# Designing an antibody against an S1 motif protein

Our target is an S1 motif domain-containing protein from Actinomycetes, and the sequence we work with may be just one domain of it. The site is a surface of strands and the loops beside them.

The target sequence: MSWTEFENTHTVGDIIEGVVAGTVPFGSWVEYLGVTGLVYQRQLPVGTTVSVRITNIDQDRQRFSLQEL

The starting antibody Fv, heavy and light variable domains: VH: EVQLVESGGGLVQPGGSLRLSCAASGFTIRDYIIHWVRQAPGQGLEWVAYITPFNGGASYADSVKGRFTISADTSKNTAYLQMNSLRAEDTAVYYCARTDPDSILFSFQHVLDYWGQGTLVTVSS VL: DIQMTQSPSSLSASVGDRVTITCRASQSISNDLAWYQQKPGKAPKLLIYSTSTLQSGVPSRFSGSRSGTDFTLTISSLQPEDFATYYCQQTGFPTGEITFGQGTKVEIK

Predicted complex (target, then binder):
């Protein structure tokens, strides 16, 4: 999925299912259909599927943040 | 009033150890990112490490990996830098600083909005 | 691995002069740049974040701008209290490490 497709089909509050792709000290990268978002403050097990809510979409940086359900 | 106060600096021999403290007031460190940044005499700023006190996650500059450990005690609203195997090149003023969690939520930025006044570490024979 | 290169390394100027300091990123960093002021014997102080946003309490004579990977801090009318060293910082994540420019010392006659 391109960023343009993601931006046009999703909004803050949407719930998506993504796969944990990696971690950093301040959170986890979650991959969703070729786009990647950040779950802040949670170091989730890599390779697991998680249900997450979109909490912010940054159009200029083509990034989005997530909250685990 | 937001304040960060460093303490624990002093004179130490090469190979020695020292523990710095960063006491915070006016905010709760649990949700912030706390950094250590150092400045050798007459030199520029060098980032050392950060911690996310909520989960204990930490990151280190390559120059200090394996020798320094950052930690936090949220019940005391204080962050720490344990420095081991000290070298002459570790001589510097050590500052603590913070990053607001909202800055992280907007694309993972480490803006250092408040700084302490620093504590001097001298590593010399 | 993003390097931040400041220029000049030092300058002298008179009160009332317009002063510009540049910081070049080794690759694109969007608007992820902050400026700090450090007076002798003091901690650094945040002036500007996100390229051009003034921190609360910073005088309006300070401004920031960007052209590509070149970032500029401008002091529109230099005051005696602006004697300091100025640092830029790449604030984004991609490097894994936080990096600063080497600093620009501003001296007032």
């Amino acid at each position: 999925m391109s960023w343009t497709e993601f931006e046009n089909t999703h909004t803050v509050g949407d719930i998506i299912e993504g796969v944990v792709a990696g971690t950093v000290p301040f959170g986890s990268w979650v991959e969703y259909l070729g786009v990647t978002g950040l779950v802040y403050q949670r170091q989730l097990p890599v390779g697991t599927t998680v249900s997450v809510r979109i909490t912010n979409i940054d159009q200029d940086r083509q990034r989005f943040s997530l909250q685990e359900l | 009033e937001v304040q960060l106060v460093e303490s624990g600096g002093g004179l130490v021999q090469p190979g020695g150890s020292l523990r710095l403290s960063c006491a915070a007031s006016g905010f709760t460190i649990r949700d912030y990112i706390i950094h250590w940044v150092r400045q050798a005499p007459g030199q520029g700023l060098e980032w050392v490490a950060y911690i996310t006190p909520f989960n204990g996650g930490a990151s280190y500059a390559d120059s200090v990996k394996g020798r320094f450990t950052i930690s936090a005690d949220t019940s005391k609203n204080t962050a720490y830098l344990q420095m081991n195997s000290l070298r002459a090149e570790d001589t510097a003023v050590y500052y603590c600083a913070r990053t607001d969690p909202d800055s992280i939520l907007f694309s993972f930025q480490h803006v250092l909005d408040y700084w302490g006044q620093g504590t001097l570490v001298t590593v010399s024979s | 691995d993003i390097q931040m290169t400041q220029s000049p390394s030092s300058l002298s100027a008179s009160v009332g002069d317009r002063v510009t300091i540049t910081c070049r990123a080794s690759q694109s960093i969007s608007n992820d740049l902050a400026w700090y002021q450090q007076k002798p014997g003091k901690a650094p102080k945040l002036l500007i974040y996100s390229t051009s946003t003034l921190q609360s309490g910073v005088p309006s004579r300070f401004s920031g701008s960007r052209s590509g990977t070149d970032f500029t801090l401008t002091i529109s009318s230099l005051q005696p209290e602006d004697f300091a060293t100025y640092y830029c910082q790449q604030t984004g994540f991609p490097t894994g490490e936080i990096t600063f420019g080497q600093g620009t010392k501003v001296e007032i006659k």

Numbering runs sequentially along each chain. On the target, the strands contribute Val24, Trp29, Leu38, Tyr40, Asn56, Asp58, Arg63, Phe64 and Ser65, and the loops add Pro25, Phe26, Gln41, Gln43 and Arg61. Binder residues are always labelled heavy or light.

Every structure here, and every gain or loss in binding, comes from computation, with no measurement to confirm it. We compare each candidate with the parent sequence, meaning the best design so far.

## The binding loops and the strand surface

We begin with three changes: heavy D31Q in CDR-H1, heavy Y50W in CDR-H2 and light F93M in CDR-L3. The starting antibody cannot be placed reliably on the target, so we cannot say what the old residues touch. This candidate is a poorer predicted binder. Its position is just as uncertain, leaving no contacts to explain the result, and we keep the starting sequence.

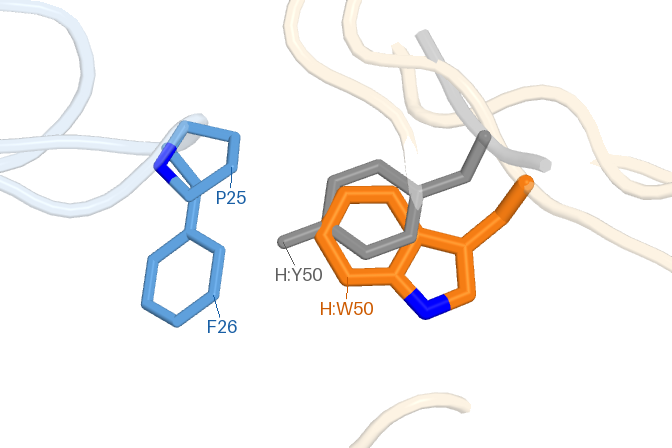
Heavy Y50W with target Pro25 and Phe26; in the close-ups, the old side chain is gray, the new one orange and the target's residues blue. Here and below, any dashes link polar atoms that lie close in one sampled model; some don't hold up in repeat predictions, and the text doesn't count them.

Next come heavy L105M and F108Q in CDR-H3, with light N31S in CDR-L1, again replacing residues whose contacts are unknown. Predicted binding is stronger, and a credible complex emerges. Heavy Met105 lies against Tyr40, and its backbone hydrogen-bonds to Ser65. Heavy Gln108 rests on Trp29, Leu38 and Arg63 and hydrogen-bonds to the Phe64 backbone, while light Ser31 only grazes Arg61. CDR-H3 may now fit the strands better, though we cannot credit any single change. All three enter the parent sequence.

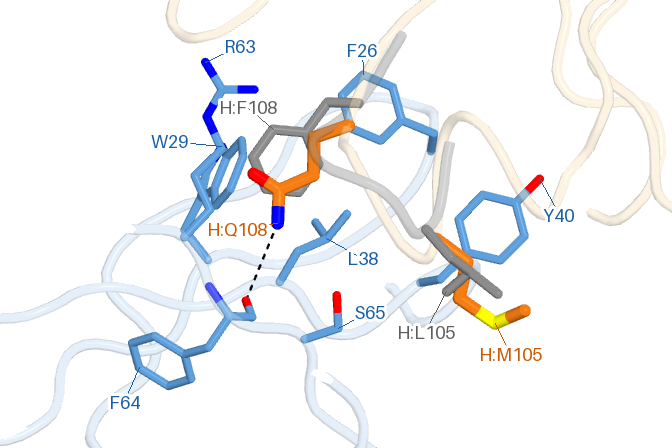
Heavy F108Q and L105M with target Phe26, Trp29, Leu38, Tyr40, Arg63, Phe64 and Ser65.

Now consider heavy T52K in CDR-H2. The threonine sits against Pro25 and Phe26 and hydrogen-bonds to the Pro25 backbone. The change is predicted to impair binding severely, and we discard it. The antibody no longer has a dependable position; a long, charged lysine probably cannot fit where a short side chain meets the target's loop.

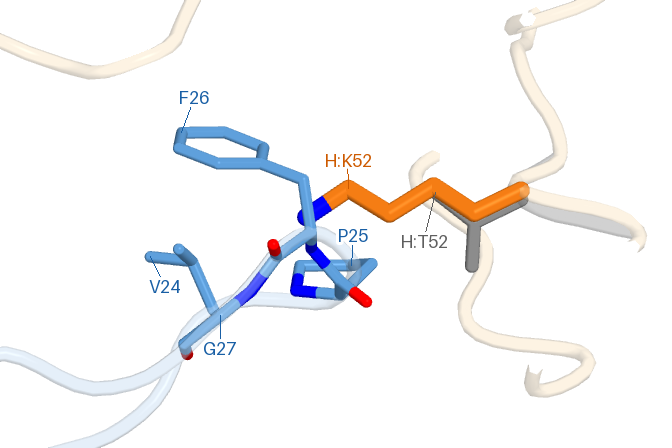
Heavy T52K, overlaid on the parent's pose, with target Val24, Pro25, Phe26 and Gly27.

Heavy M105N replaces the methionine that lies on Tyr40 and bonds through its backbone to Ser65. This candidate is predicted to bind more weakly, so methionine stays. The binding arrangement becomes uncertain, perhaps because a short, polar amide is a poor partner for the tyrosine ring.

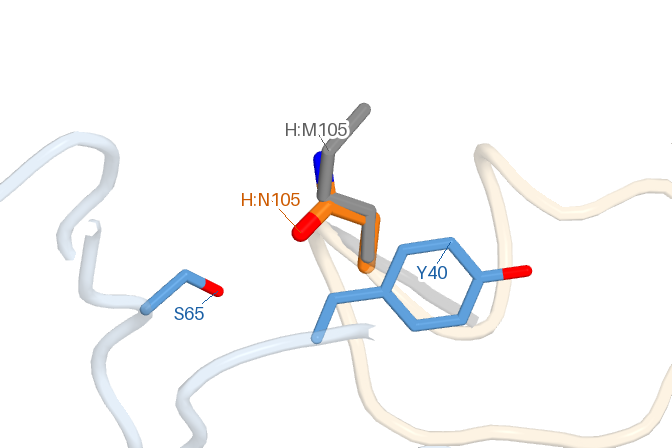
Heavy M105N with target Tyr40 and Ser65.

Heavy M105S puts serine in that same place beside Tyr40 and Ser65. Predicted binding is weaker, and the parent sequence stands. Serine keeps both the Tyr40 contact and the backbone bond, so the pattern of contacts does not explain the loss. Presumably it covers less of the ring with nonpolar surface.

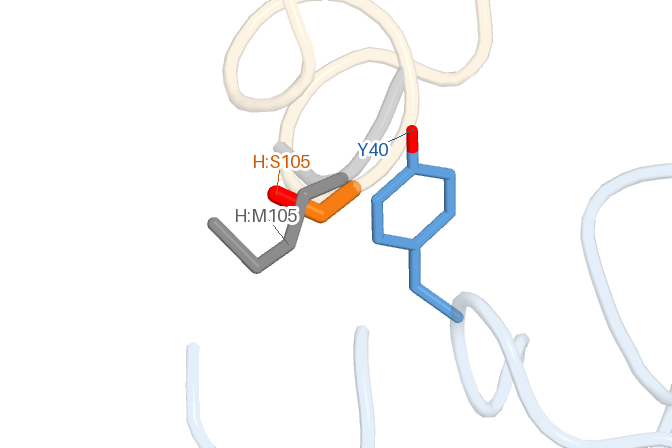
Heavy M105S with target Tyr40.

## The loops around Gln41 and Arg61

In CDR-H2, heavy F54S replaces a phenylalanine that leans on Gln41. This change is predicted to stabilize the complex, and we carry it forward. Serine still touches Gln41 and now hydrogen-bonds to it. Its neighbours gain too: the heavy Arg30 backbone bonds to Gln41, and heavy Asn55 bonds to the Gln41 backbone and contacts Gln43. Removing the bulky ring seems to let these polar groups reach one another.

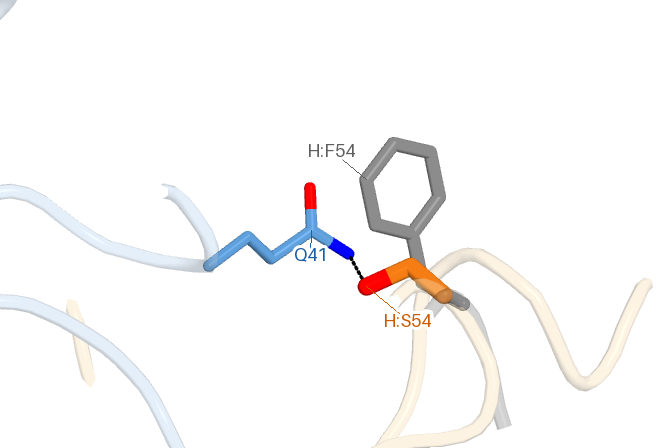
Heavy F54S with target Gln41.

Take heavy D31W, S54Q and N55S together. In the parent sequence, the heavy Asp31 backbone bonds to Tyr40, heavy Ser54 bonds to Gln41, and heavy Asn55 bonds to the backbones of Pro25 and Gln41 while touching Gln43. The candidate is a far poorer predicted binder and is set aside. No reliable placement remains. The hydrogen-bond network around Gln41 may be disrupted, but we cannot separate the three changes.

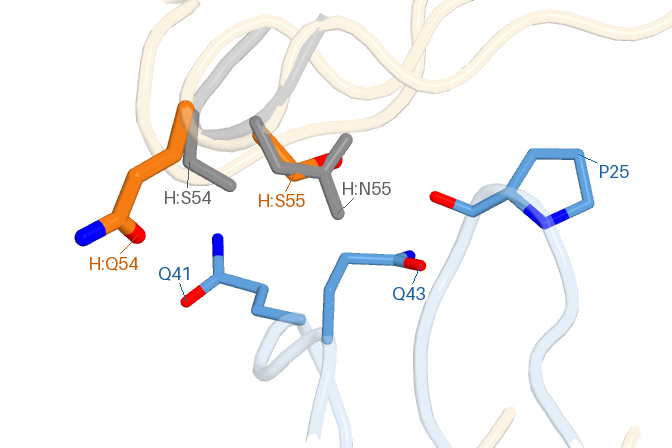
Heavy N55S and S54Q, overlaid on the parent's pose, with target Pro25, Gln41 and Gln43.

Back in CDR-H3, heavy Q109E alters a glutamine that only brushes Arg61. The candidate is predicted to bind more tightly and becomes the parent sequence. Glutamate forms a salt bridge with Arg61, although heavy Ser107 loses its contact with that arginine. Glutamine and glutamate have nearly the same shape, so the negative charge is the likely source of the gain.

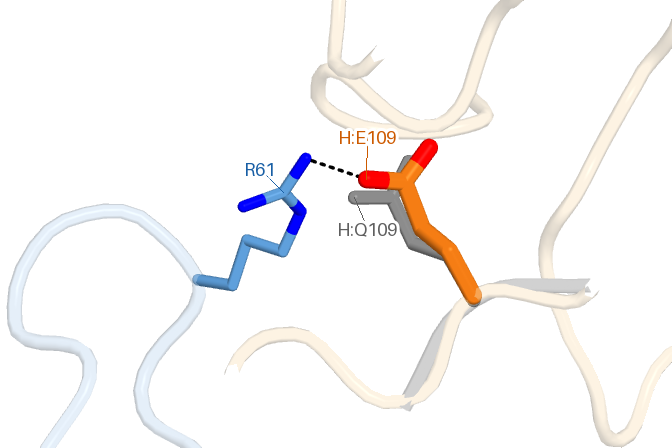
Heavy Q109E with target Arg61.

We then combine heavy S54T with light S31Y and D32E. Heavy Ser54 bonds to Gln41, the light Ser31 backbone now bonds to Arg61, and light Asp32 forms salt bridges with Arg61 and Arg63. Predicted binding is much weaker, and none of these changes is kept. The complex loses its defined arrangement. Each new side chain is larger, so crowding is plausible, but we cannot tell which matters.

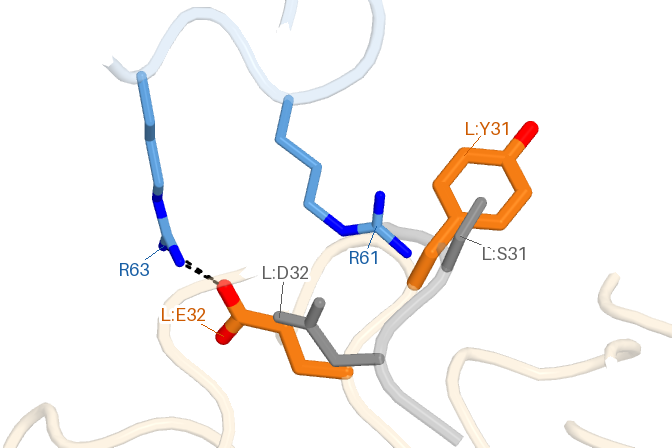
Light D32E and S31Y with target Arg61 and Arg63.

## The aromatic patch and the arginine pair

Heavy I33F, in CDR-H1, changes an isoleucine that nestles against Phe26 and Tyr40. It is predicted to destabilize the complex greatly, so isoleucine stays. Phenylalanine touches the same rings, but the surroundings shift. Heavy Arg30, Asp31 and Thr52 lose their hydrogen bonds to Gln41, Tyr40 and Pro25, respectively. Heavy Thr52 gains a packing contact with Pro25, the heavy Pro53 backbone bonds to Gln41, and heavy Gln108 bonds to Arg63, apparently without compensating. The larger ring probably displaces the neighbouring loops.

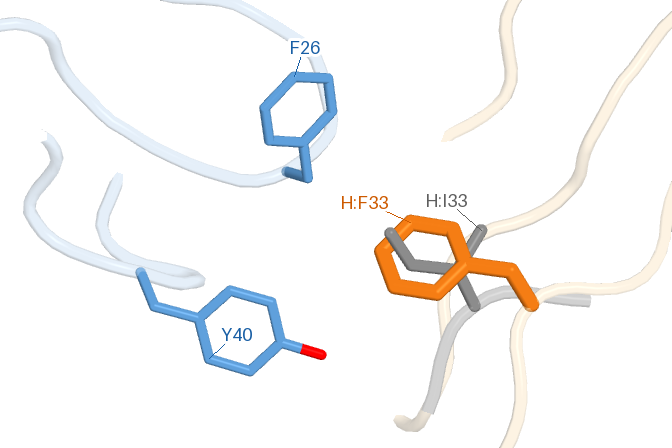
Heavy I33F with target Phe26 and Tyr40.

With heavy M105I we revisit the methionine at Tyr40 and Ser65. Predicted binding is essentially unchanged, and the parent sequence keeps methionine. Isoleucine preserves both the packing and the backbone bond. Alongside asparagine and serine, this suggests that a sizeable hydrophobic side chain suits the position. The original leucine is never compared on its own.

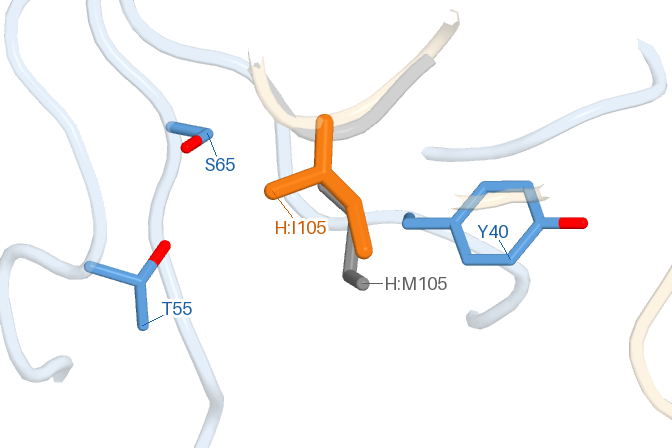
Heavy M105I with target Tyr40, Thr55 and Ser65.

Light D32T replaces the aspartate that pairs with Arg61 and Arg63. The candidate is predicted to bind far more weakly, and we drop it. Threonine makes no lasting contact with the target, and heavy Ile33 also loses touch with Tyr40. Those salt bridges may therefore help seat the whole antibody.

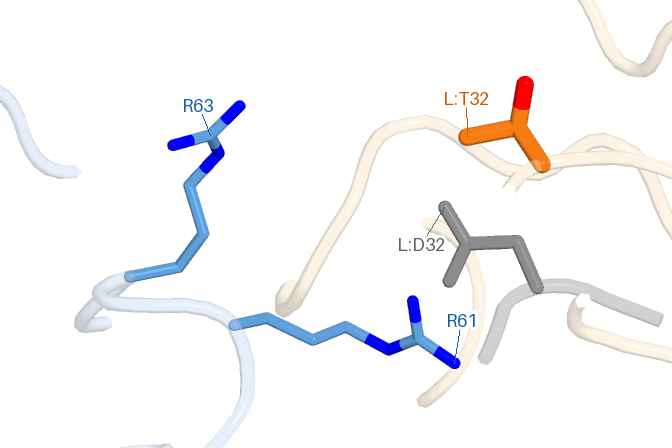
Light D32T with target Arg61 and Arg63.

Now we try heavy D31W, A58T and F106Y. The heavy Asp31 backbone bonds to Tyr40, heavy Ala58 just skims Pro25, and heavy Phe106 lies against Asn56 and bonds to it through the backbone. Together the changes are predicted to impair binding sharply, and the parent sequence remains. The new residues retain those contacts, but elsewhere heavy Ile33 leaves Tyr40, light Ser31 loses its bond to Arg61, and light Asp32 loses its salt bridge to Arg63. Added bulk may shift the antibody, though no one change can be blamed.

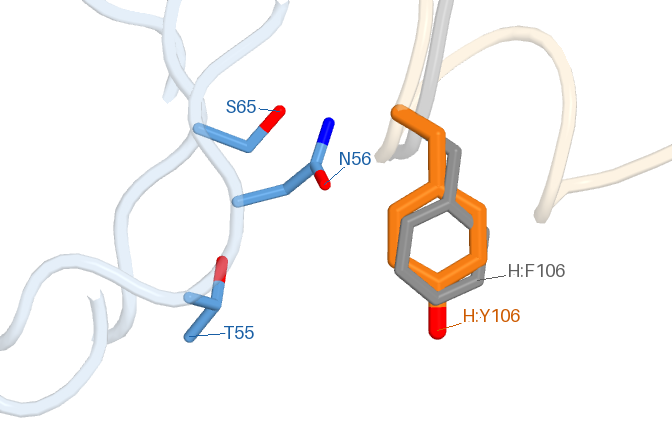
Heavy F106Y with target Thr55, Asn56 and Ser65.

Light D32Y places an aromatic ring where aspartate meets Arg61 and Arg63. This is a much poorer predicted binder, so aspartate is retained. The antibody can no longer be positioned with confidence. Tyrosine, like threonine, lacks the negative charge, which is the simplest explanation for both results.

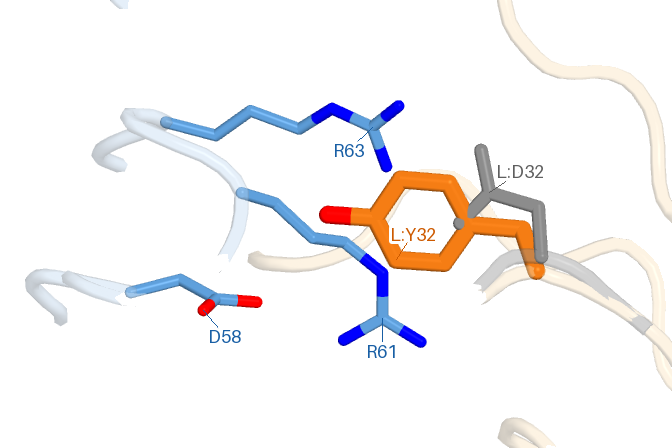
Light D32Y, overlaid on the parent's pose, with target Asp58, Arg61 and Arg63.

## The Gln41 edge and the central strands

Heavy S54H exchanges the serine that touches and hydrogen-bonds to Gln41. Predicted binding is far weaker, and we keep serine. Histidine still touches Gln41 but makes no hydrogen bond. Heavy Asn55 also loses its bond to the Gln41 backbone, and heavy Ile33 its contact with Tyr40. As with phenylalanine, a ring here seems to obstruct the polar network.

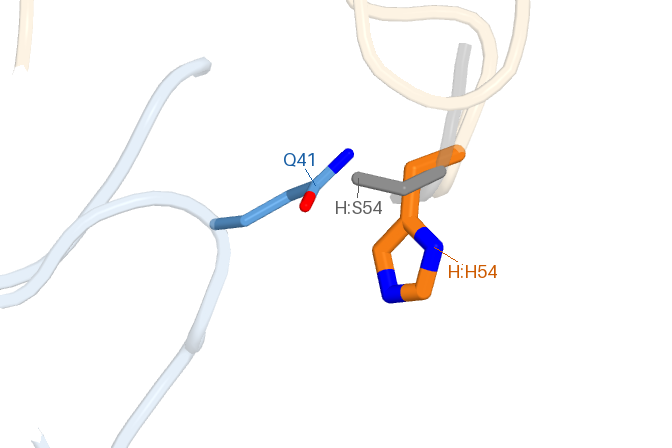
Heavy S54H with target Gln41.

Heavy Q108F restores the starting residue, replacing a glutamine that rests on Trp29, Leu38 and Arg63 and bonds to the Phe64 backbone. The change is predicted to improve binding, and we adopt it. Phenylalanine packs against Leu38, Arg63 and Phe64. The Trp29 contact and the hydrogen bond go, as does the bond from light Ser31 to Arg61. An aromatic ring probably suits this largely nonpolar surface better. Notice that glutamine arrived in a favorable group of changes, yet in this setting it is the less favored residue.

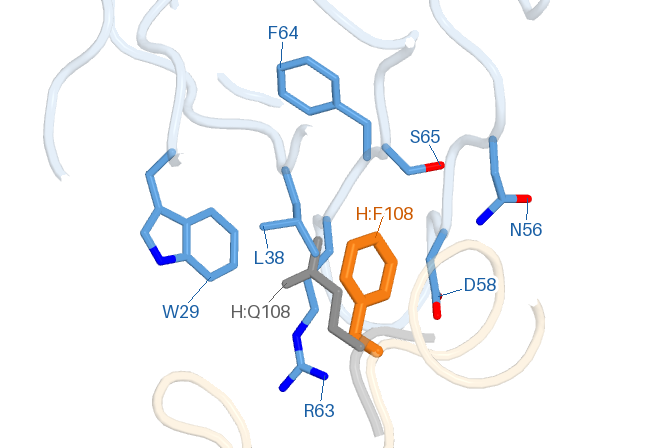
Heavy Q108F with target Trp29, Leu38, Asn56, Asp58, Arg63, Phe64 and Ser65.

## What this target wants from a binder

That candidate is our best overall. It carries heavy F54S, L105M and Q109E and light N31S, has a confidently modelled interface, and is a far better predicted binder than the starting antibody.

The final sequence: VH: EVQLVESGGGLVQPGGSLRLSCAASGFTIRDYIIHWVRQAPGQGLEWVAYITPSNGGASYADSVKGRFTISADTSKNTAYLQMNSLRAEDTAVYYCARTDPDSIMFSFEHVLDYWGQGTLVTVSS VL: DIQMTQSPSSLSASVGDRVTITCRASQSISSDLAWYQQKPGKAPKLLIYSTSTLQSGVPSRFSGSRSGTDFTLTISSLQPEDFATYYCQQTGFPTGEITFGQGTKVEIK

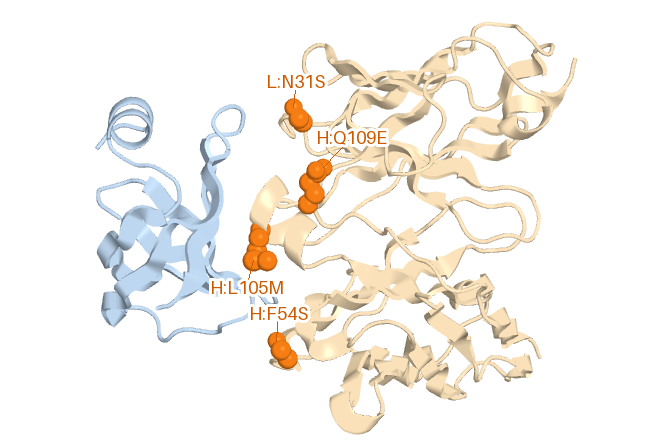
The whole final complex, with the target pale blue, the binder pale orange and the side chains that differ from the start as orange spheres.

The predictions favor hydrophobic cover for Phe26 and Tyr40: isoleucine at heavy 33 and methionine or isoleucine at heavy 105, supported in the model by heavy Tyr50, Pro101, Ile104 and His110. They favor phenylalanine at heavy 108 against Leu38, Arg63 and Phe64, with light Phe93 nearby on Trp29 and Arg63.

Around that core, they favor acidic partners for the arginines, with light Asp32 meeting both Arg61 and Arg63 and heavy Glu109 meeting Arg61. Along Pro25 and Gln41 they favor small hydrogen-bonding side chains, threonine at heavy 52 and serine at heavy 54, with heavy Asn55 bonding to the target's backbone.

What they advise against is a ring at heavy 33 or 54, lysine at heavy 52, a short polar residue at heavy 105, and loss of the negative charge at light 32.